An arginine on an exposed strand is the landmark of this site on the target, a putative SPP1-family phage head-tail adaptor from Bacilli. The binder is a nanobody, numbered sequentially rather than by an antibody scheme.

Target sequence: MNFDIEIEIGKLIEMIEHGEVIQSVDWYRRLANQLDDNRSEFYQAARSGLKPELTFEINDFEYSNENFVRYNGQQYTIVRASKQGDMRELVCSSQVGSEVNGA

Starting nanobody: EVQLVESGGGLVQPGGSLRLSCAASGFTFSTYNTAWYRQAPGKGRELVAGITPNGFRLYADSVKGRFTISRDNAKNTLYLQMNSLRPEDTAVYYCAANDGEEYYFDGFDHWGQGTLVTVSS

This is the structural model for those sequences.
Amino acid sequence: MNFDIEIEIGKLIEMIEHGEVIQSVDWYRRLANQLDDNRSEFYQAARSGLKPELTFEINDFEYSNENFVRYNGQQYTIVRASKQGDMRELVCSSQVGSEVNGA
Amino acid sequence: EVQLVESGGGLVQPGGSLRLSCAASGFTFSTYNTAWYRQAPGKGRELVAGITPNGFRLYADSVKGRFTISRDNAKNTLYLQMNSLRPEDTAVYYCAANDGEEYYFDGFDHWGQGTLVTVSS
Repeated sequence: MNFDIEIEIGKLIEMIEHGEVIQSVDWYRRLANQLDDNRSEFYQAARSGLKPELTFEINDFEYSNENFVRYNGQQYTIVRASKQGDMRELVCSSQVGSEVNGA
Repeated sequence: EVQLVESGGGLVQPGGSLRLSCAASGFTFSTYNTAWYRQAPGKGRELVAGITPNGFRLYADSVKGRFTISRDNAKNTLYLQMNSLRPEDTAVYYCAANDGEEYYFDGFDHWGQGTLVTVSS
């Protein structure tokens, strides 16, 4: 693994200002690997009705329950974050999301 | 014994509203990811909306702006407020839960039996 792809991972932040809920996203740059899908095993195991579009791998210590990935001008929702040894696999979909888009 | 029991389905006209409830028992509700799925006749089950223990909400693109997921940990109950209903929302709606460790919304272990929503004039 050479971690040659740059992505941003985003954490949804909620706070209350003047009695209103305000949502924002904190973005962090990460170096990642893009993983190839094992098509039949991947989709059979999920059985969620989601179509994962991209899977990235980052160092596990760099993941803090972020909810989003930005890559190549597109925002994705992390639908699964699995630990594999020292790595964290981020399965991403654009078919679902929060109503908040970060800058 | 884990149980998830949906209620609140019914027949409604297009443009109408329904509120679904899912009563949960047999696990620590406040620490689980929970979600609503639906299955239309002849189609696969699809995610509608999900909510994590710490309040992150997600929605399928087809329901954004019309549906709101929420939960009440004191009552061990998950809700789906459905507004501006369309005929294509017709489906059996299922409540689902997982423990949230390494799975957010692509691997659910516990399912309800479903509640039917029919949107028709």

That arginine, target R80, starts out against Y103 and D106 of the binder's CDR3 loop, while CDR2 covers a patch around target F68. All structures and outcomes are computed, so statements about binding describe predicted interface quality, untested by experiment. Every mutation is in the binder.

## Positions 56 and 59

What does F56->W + Y59->Q in CDR2 do to the starting design?

Computed binding goes down sharply. Binder F56 originally rests against target L12, N67, F68, T77 and S98, while binder Y59 shares a backbone hydrogen bond with target G97. The variant cannot be placed reliably. Tryptophan may crowd the patch, but neither mutation is tested alone.

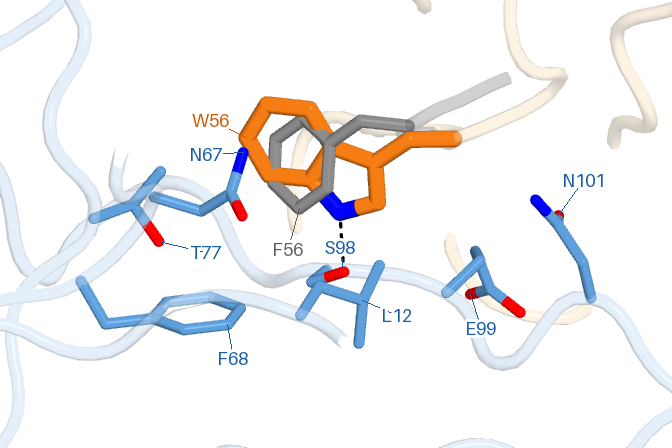
F56->W is shown near target L12, N67, F68 and T77, with the old side chain gray, the new one orange and target residues blue. Each close-up shows one of several predicted models, with close polar atoms joined by dashes; the text counts only contacts that most of the models share.

## Tryptophan at 102

How does E102->W in CDR3 fare?

It is expected to be a weaker binder. The glutamate touches target S82 and hydrogen-bonds to the backbone of target K83. With tryptophan no dependable binding mode emerges, perhaps because the ring is too bulky beside this strand.

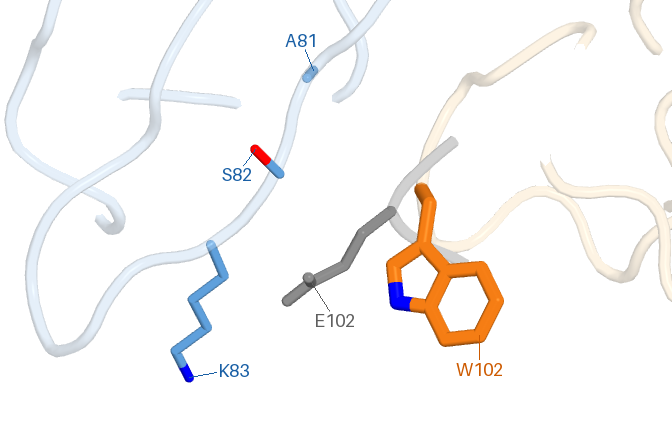
E102->W is shown beside target A81, S82 and K83.

## Positions 57 and 104

What follows from R57->T + Y104->K, spanning CDR2 and CDR3?

A much weaker binder is predicted. Binder R57 only grazes target E14, G97 and S98, and binder Y104 lightly brushes target residues including I78 to R80. The variant's position is uncertain, and these faint contacts do not explain so large a loss.

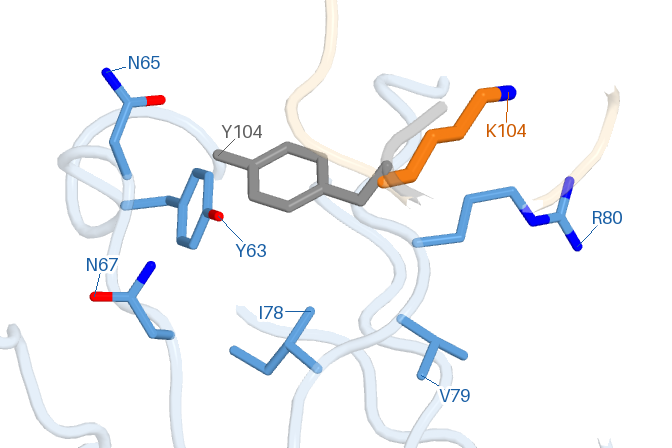
Y104->K is overlaid on the earlier pose, near target Y63, N65 and I78 to R80.

## Positions 59 and 106

Which way does computed binding move with Y59->N + D106->M?

It goes down. Methionine cannot keep the salt bridge from D106, in CDR3, to target R80. That may contribute, but the variant has no trustworthy placement, and the fate of binder residue 59's backbone bond to target G97 is unknown.

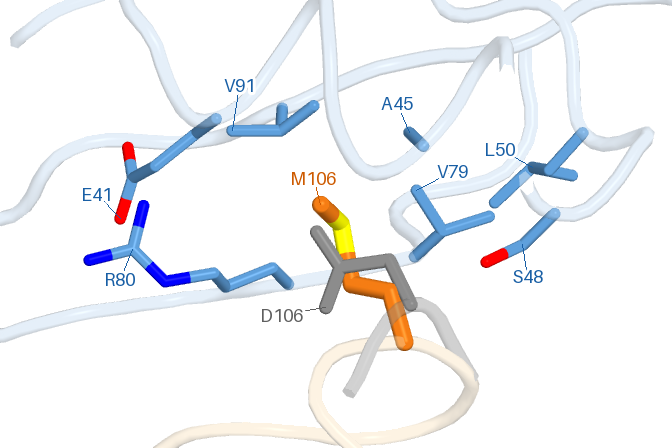
D106->M is shown among target S48, L50, V79 and R80.

## Positions 58 and 105

What happens with L58->R in CDR2 and F105->Y in CDR3?

L58->R + F105->Y is expected to be a far weaker binder. Binder L58 lies against target V96, and binder F105 makes a backbone hydrogen bond with target V79. A charge at a hydrophobic contact could be costly, though so could the added hydroxyl, and no convincing complex is available to tell.

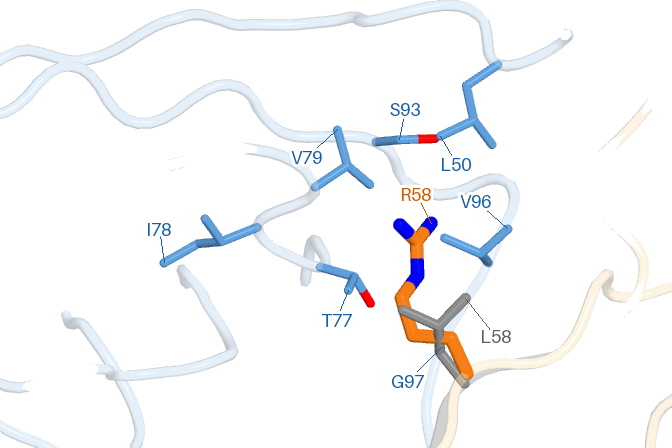
L58->R is overlaid on the earlier pose, near target L50, T77 and V96.

## Threonine at 102

Does E102->T alter computed binding?

It stays about level. Threonine gives up the contacts with target S82 and K83 and only skims A81 and R88. Binder Y59 and K64 lose target G97, while binder R57 gains a salt bridge to target E14, which may compensate. The starting design remains the running best.

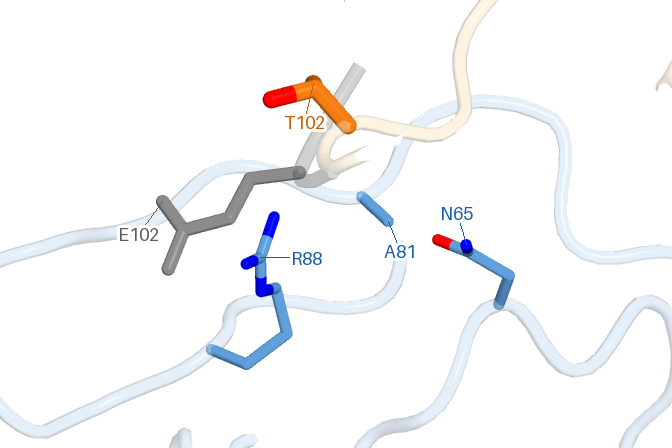
E102->T is shown near target N65, A81 and R88, with the old binder overlaid on the new pose.

## Tyrosine and lysine in CDR2

How does F56->Y + Y59->K compare with the running best?

Computed binding falls. One mutation adds a hydroxyl to the ring lying against target L12 and F68, and the other puts a charge on the residue bonded to target G97. The new contacts are unresolved, so either could be responsible.

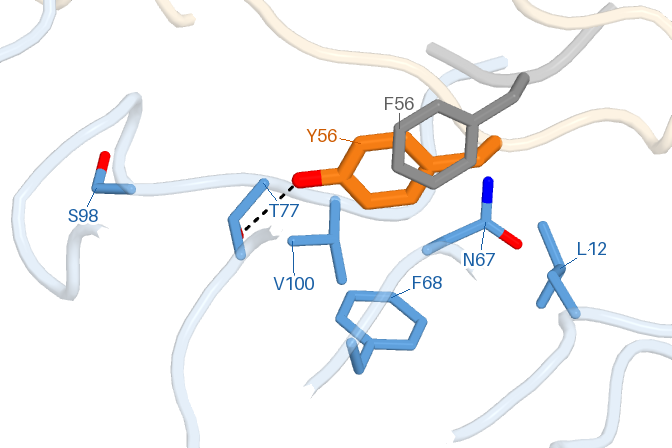
F56->Y is shown near target L12, N67, F68 and T77.

## Glutamate at 106

What is the effect of D106->E?

The variant is expected to be a weaker binder. Glutamate keeps the charge that pairs with target R80 but is one carbon longer, and the complex no longer models convincingly. Negative charge alone appears insufficient here.

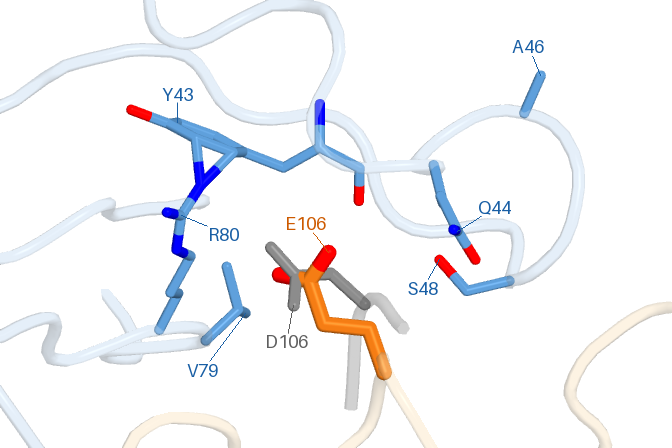
D106->E is shown near target Q44, S48, V79 and R80.

## Alanine at 55

What does G55->A do in CDR2?

Computed binding is essentially unchanged. The new methyl group meets target E14, which glycine hardly reaches. Binder R57 gains a salt bridge to E14, and binder Y103 engages target N67 and I78. Lost contacts with target S98, G97 and R80 may offset these gains, and the mutation is not kept.

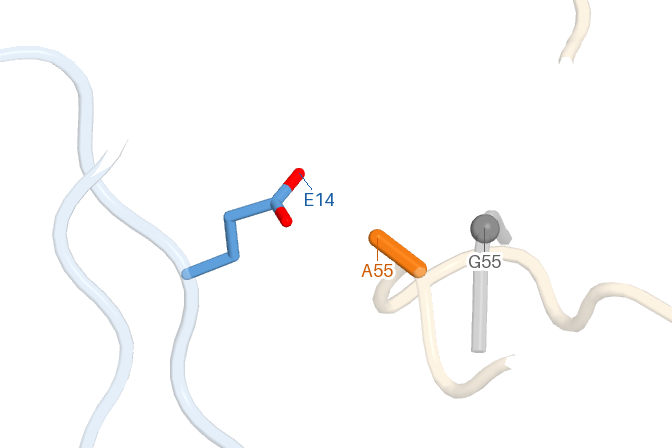
G55->A is shown beside target E14.

## Lysine at 57

Where does R57->K leave the design?

Predicted binding is about the same. Arginine lies at the fringe of target E14, G97 and S98, and lysine sits just as loosely by G97, S98 and E99. With the charge preserved, little seems to be at stake in this pose. The running best keeps arginine.

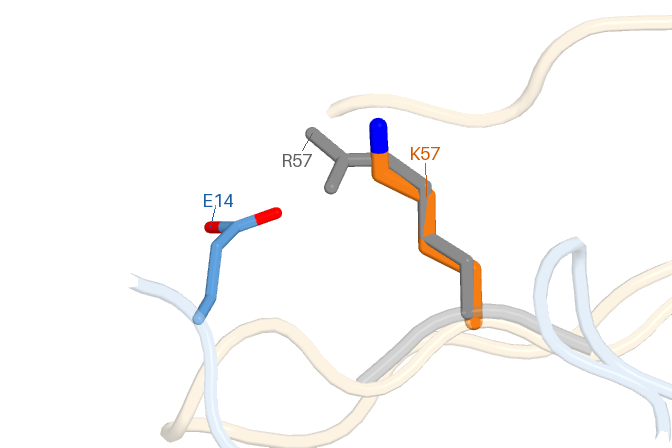
R57->K is shown beside target E14.

## Phenylalanine at 106

How does the design respond to D106->F?

Computed binding holds steady. The salt bridge from this position disappears, but the ring settles against target Q44, A45, L50 and R80, and binder E102 pairs with R80 instead. Binder Y37 also gains a hydrogen bond to target S48. The new contacts plausibly balance the loss, and the mutation is not carried forward.

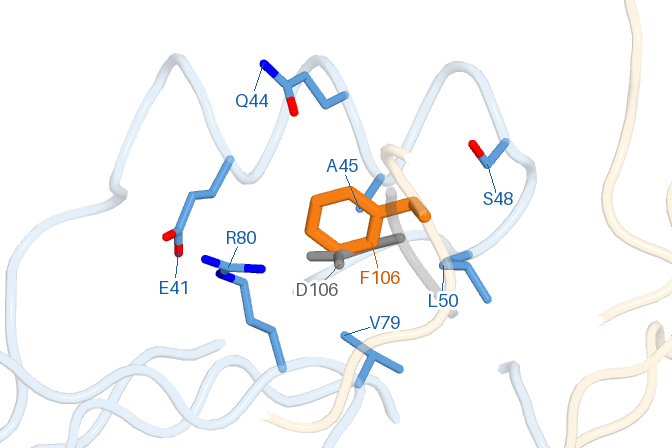
D106->F is shown among target Q44, A45, L50 and R80.

## Asparagine at 57

What is predicted for R57->N?

Computed binding goes down. Asparagine is shorter than arginine and neutral, and the variant lacks a reliable pose. Although the original contacts are faint, a positive charge may be useful near the target's acidic E14 and E99.

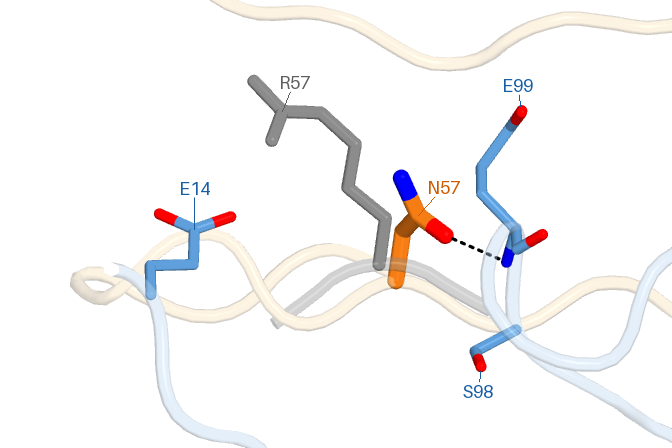
R57->N is shown near target E14, S98 and E99.

## Positions 56 and 106

What comes of F56->P + D106->S?

A much weaker binder is expected. The pair removes both the ring against target F68 and the salt bridge to target R80, leaving no clear binding mode. Proline may also distort CDR2, but the two mutations cannot be judged separately.

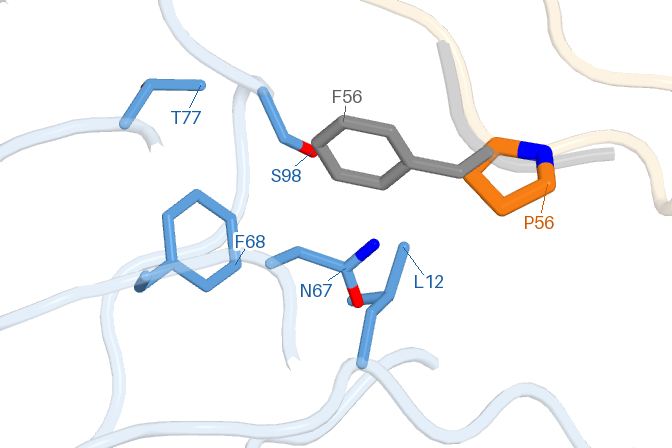
F56->P is overlaid on the earlier pose, near target L12, N67, F68 and T77.

## Two serines in CDR2

How does F56->S + Y59->S fare?

Computed binding goes up, and this variant becomes the running best. Binder S56 retains only the contact with target N67, while S59 loses the bond to target G97 and just brushes Q95. In CDR3, E102 gains packing and a backbone hydrogen bond with target A81, and Y104 hydrogen-bonds to target N65. Smaller CDR2 side chains may let CDR3 seat better along the strand, though neither serine can be credited alone.

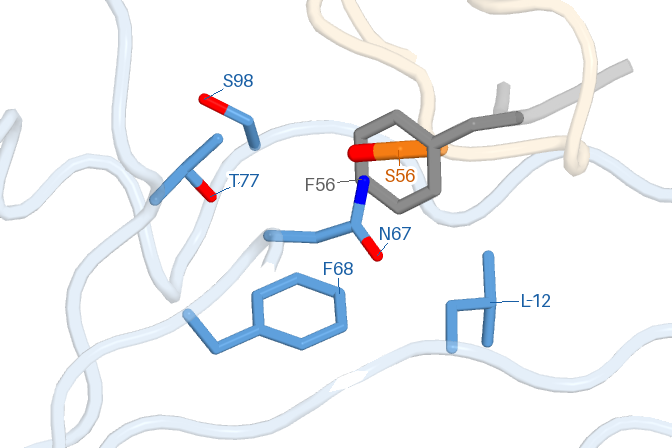
F56->S is shown near target L12, N67, F68 and T77.

## Leucines at 59 and 102

What does S59->L + E102->L do to this running best?

Computed binding drops steeply. Binder S59 sits near target Q95, and binder E102 lies along target A81 and S82. Leucine may suit one or both surroundings poorly, but the modelled complex is too uncertain to show which.

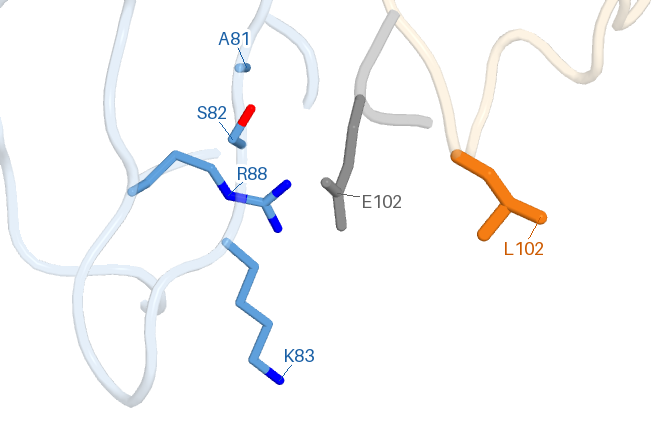
E102->L is overlaid on the earlier pose, near target A81, S82, K83 and R88.

## Lysine at 57 with the serines

What does R57->K do alongside S56 and S59?

This variant is expected to be a stronger binder and becomes the running best. Here arginine forms a salt bridge with target E14 and touches target N101, whereas lysine makes no lasting contact. Binder S59, however, gains a backbone hydrogen bond to target Q95. Releasing the arginine may let CDR2 settle differently, which suggests why the same mutation depends on its background.

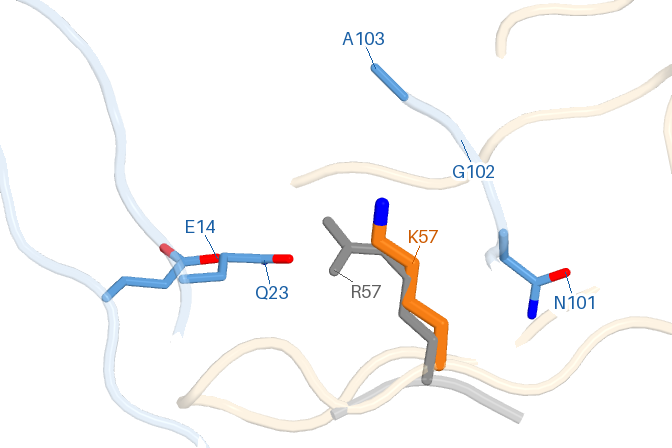
R57->K is shown near target E14, Q23 and N101.

## Phenylalanine at 104

How does Y104->F in CDR3 affect computed binding?

It rises, and the mutation joins the running best. Losing the hydroxyl removes hydrogen bonds to target Y63 and N65, but the residue still lies along I78 to A81 and keeps its backbone bond with V79. Binder L47, N54 and L58 gain packing against target V96, L12 and T77 respectively, as L58 and S59 lose target Q95. The added packing may outweigh the lost polar contacts.

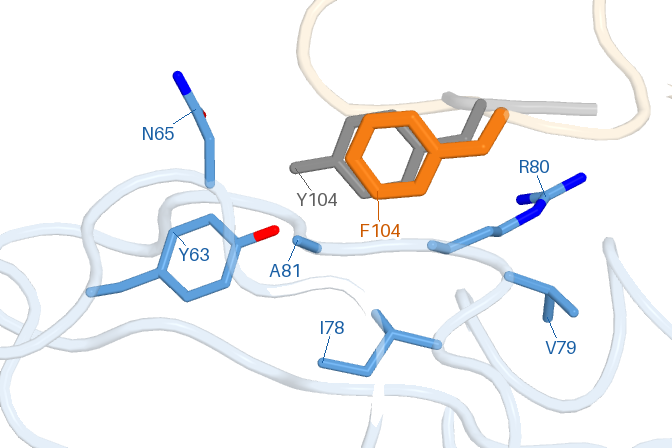
Y104->F is shown near target Y63, N65 and I78 to A81.

## Threonine at 106

What is the result of D106->T?

The variant is expected to be a far weaker binder. In the running best, aspartate hydrogen-bonds to target S48, touches L50 and forms a salt bridge with R80. Threonine holds none of these, and the binder shifts, losing the packing just gained at target V96, L12 and T77. A short, branched, neutral side chain seems to offer neither aspartate's polar fit nor phenylalanine's broad surface.

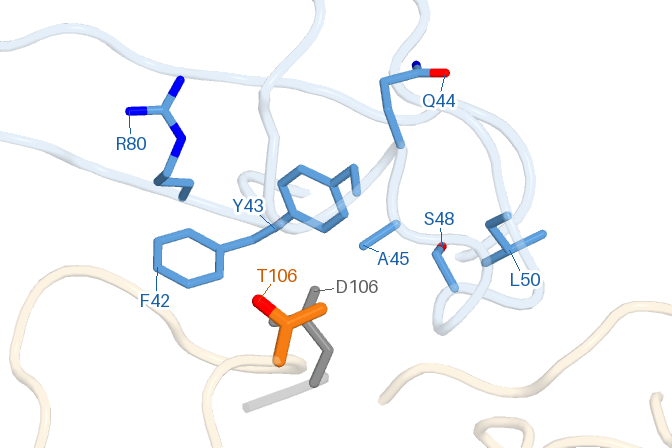
D106->T is shown near target A45, S48, L50 and R80.

## What this target wants

The best design overall carries F56->S + R57->K + Y59->S + Y104->F. It is expected to be a much stronger binder than the start, with moderate confidence in its modelled interface.

Final nanobody: EVQLVESGGGLVQPGGSLRLSCAASGFTFSTYNTAWYRQAPGKGRELVAGITPNGSKLSADSVKGRFTISRDNAKNTLYLQMNSLRPEDTAVYYCAANDGEEYFFDGFDHWGQGTLVTVSS

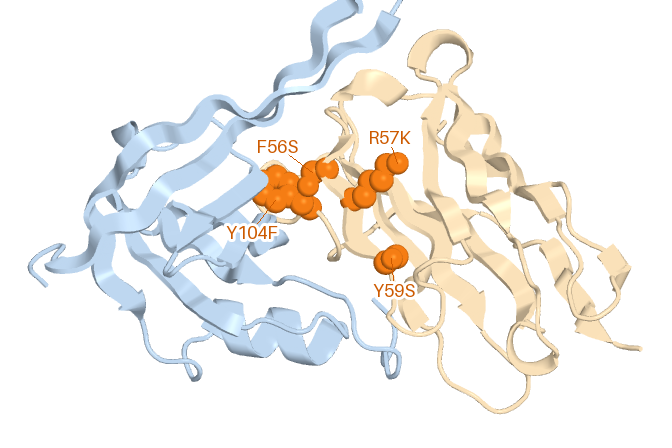
The final complex is shown with the target pale blue, the binder pale orange and the side chains that differ from the start as orange spheres.

The predictions favor a CDR3 that runs along target T77 to K83, with backbone hydrogen bonds from binder positions 102 and 104 and aromatic rings at 103 to 105. Phenylalanine is preferred to tyrosine at 104. Aspartate at 106 links target S48 and R80, and glutamate suits 102. In the starting background, phenylalanine at 106 and threonine at 102 are tolerated without gain.

In CDR2, the predictions favor small serines at 56 and 59 as a pair, with lysine at 57 once they are present. Binder N54 meets target L12 and N67, and hydrophobic L58 covers target T77 and V96. The framework contributes too, with L47 against target V96 and D61 paired with target K51.

The single mutations predicted to be worth avoiding are tryptophan at 102, asparagine at 57, and glutamate or threonine at 106. Larger rings or proline at 56, and positive charges at 58 or 104, appear only in pairs that lower computed binding, so the case against each is less certain.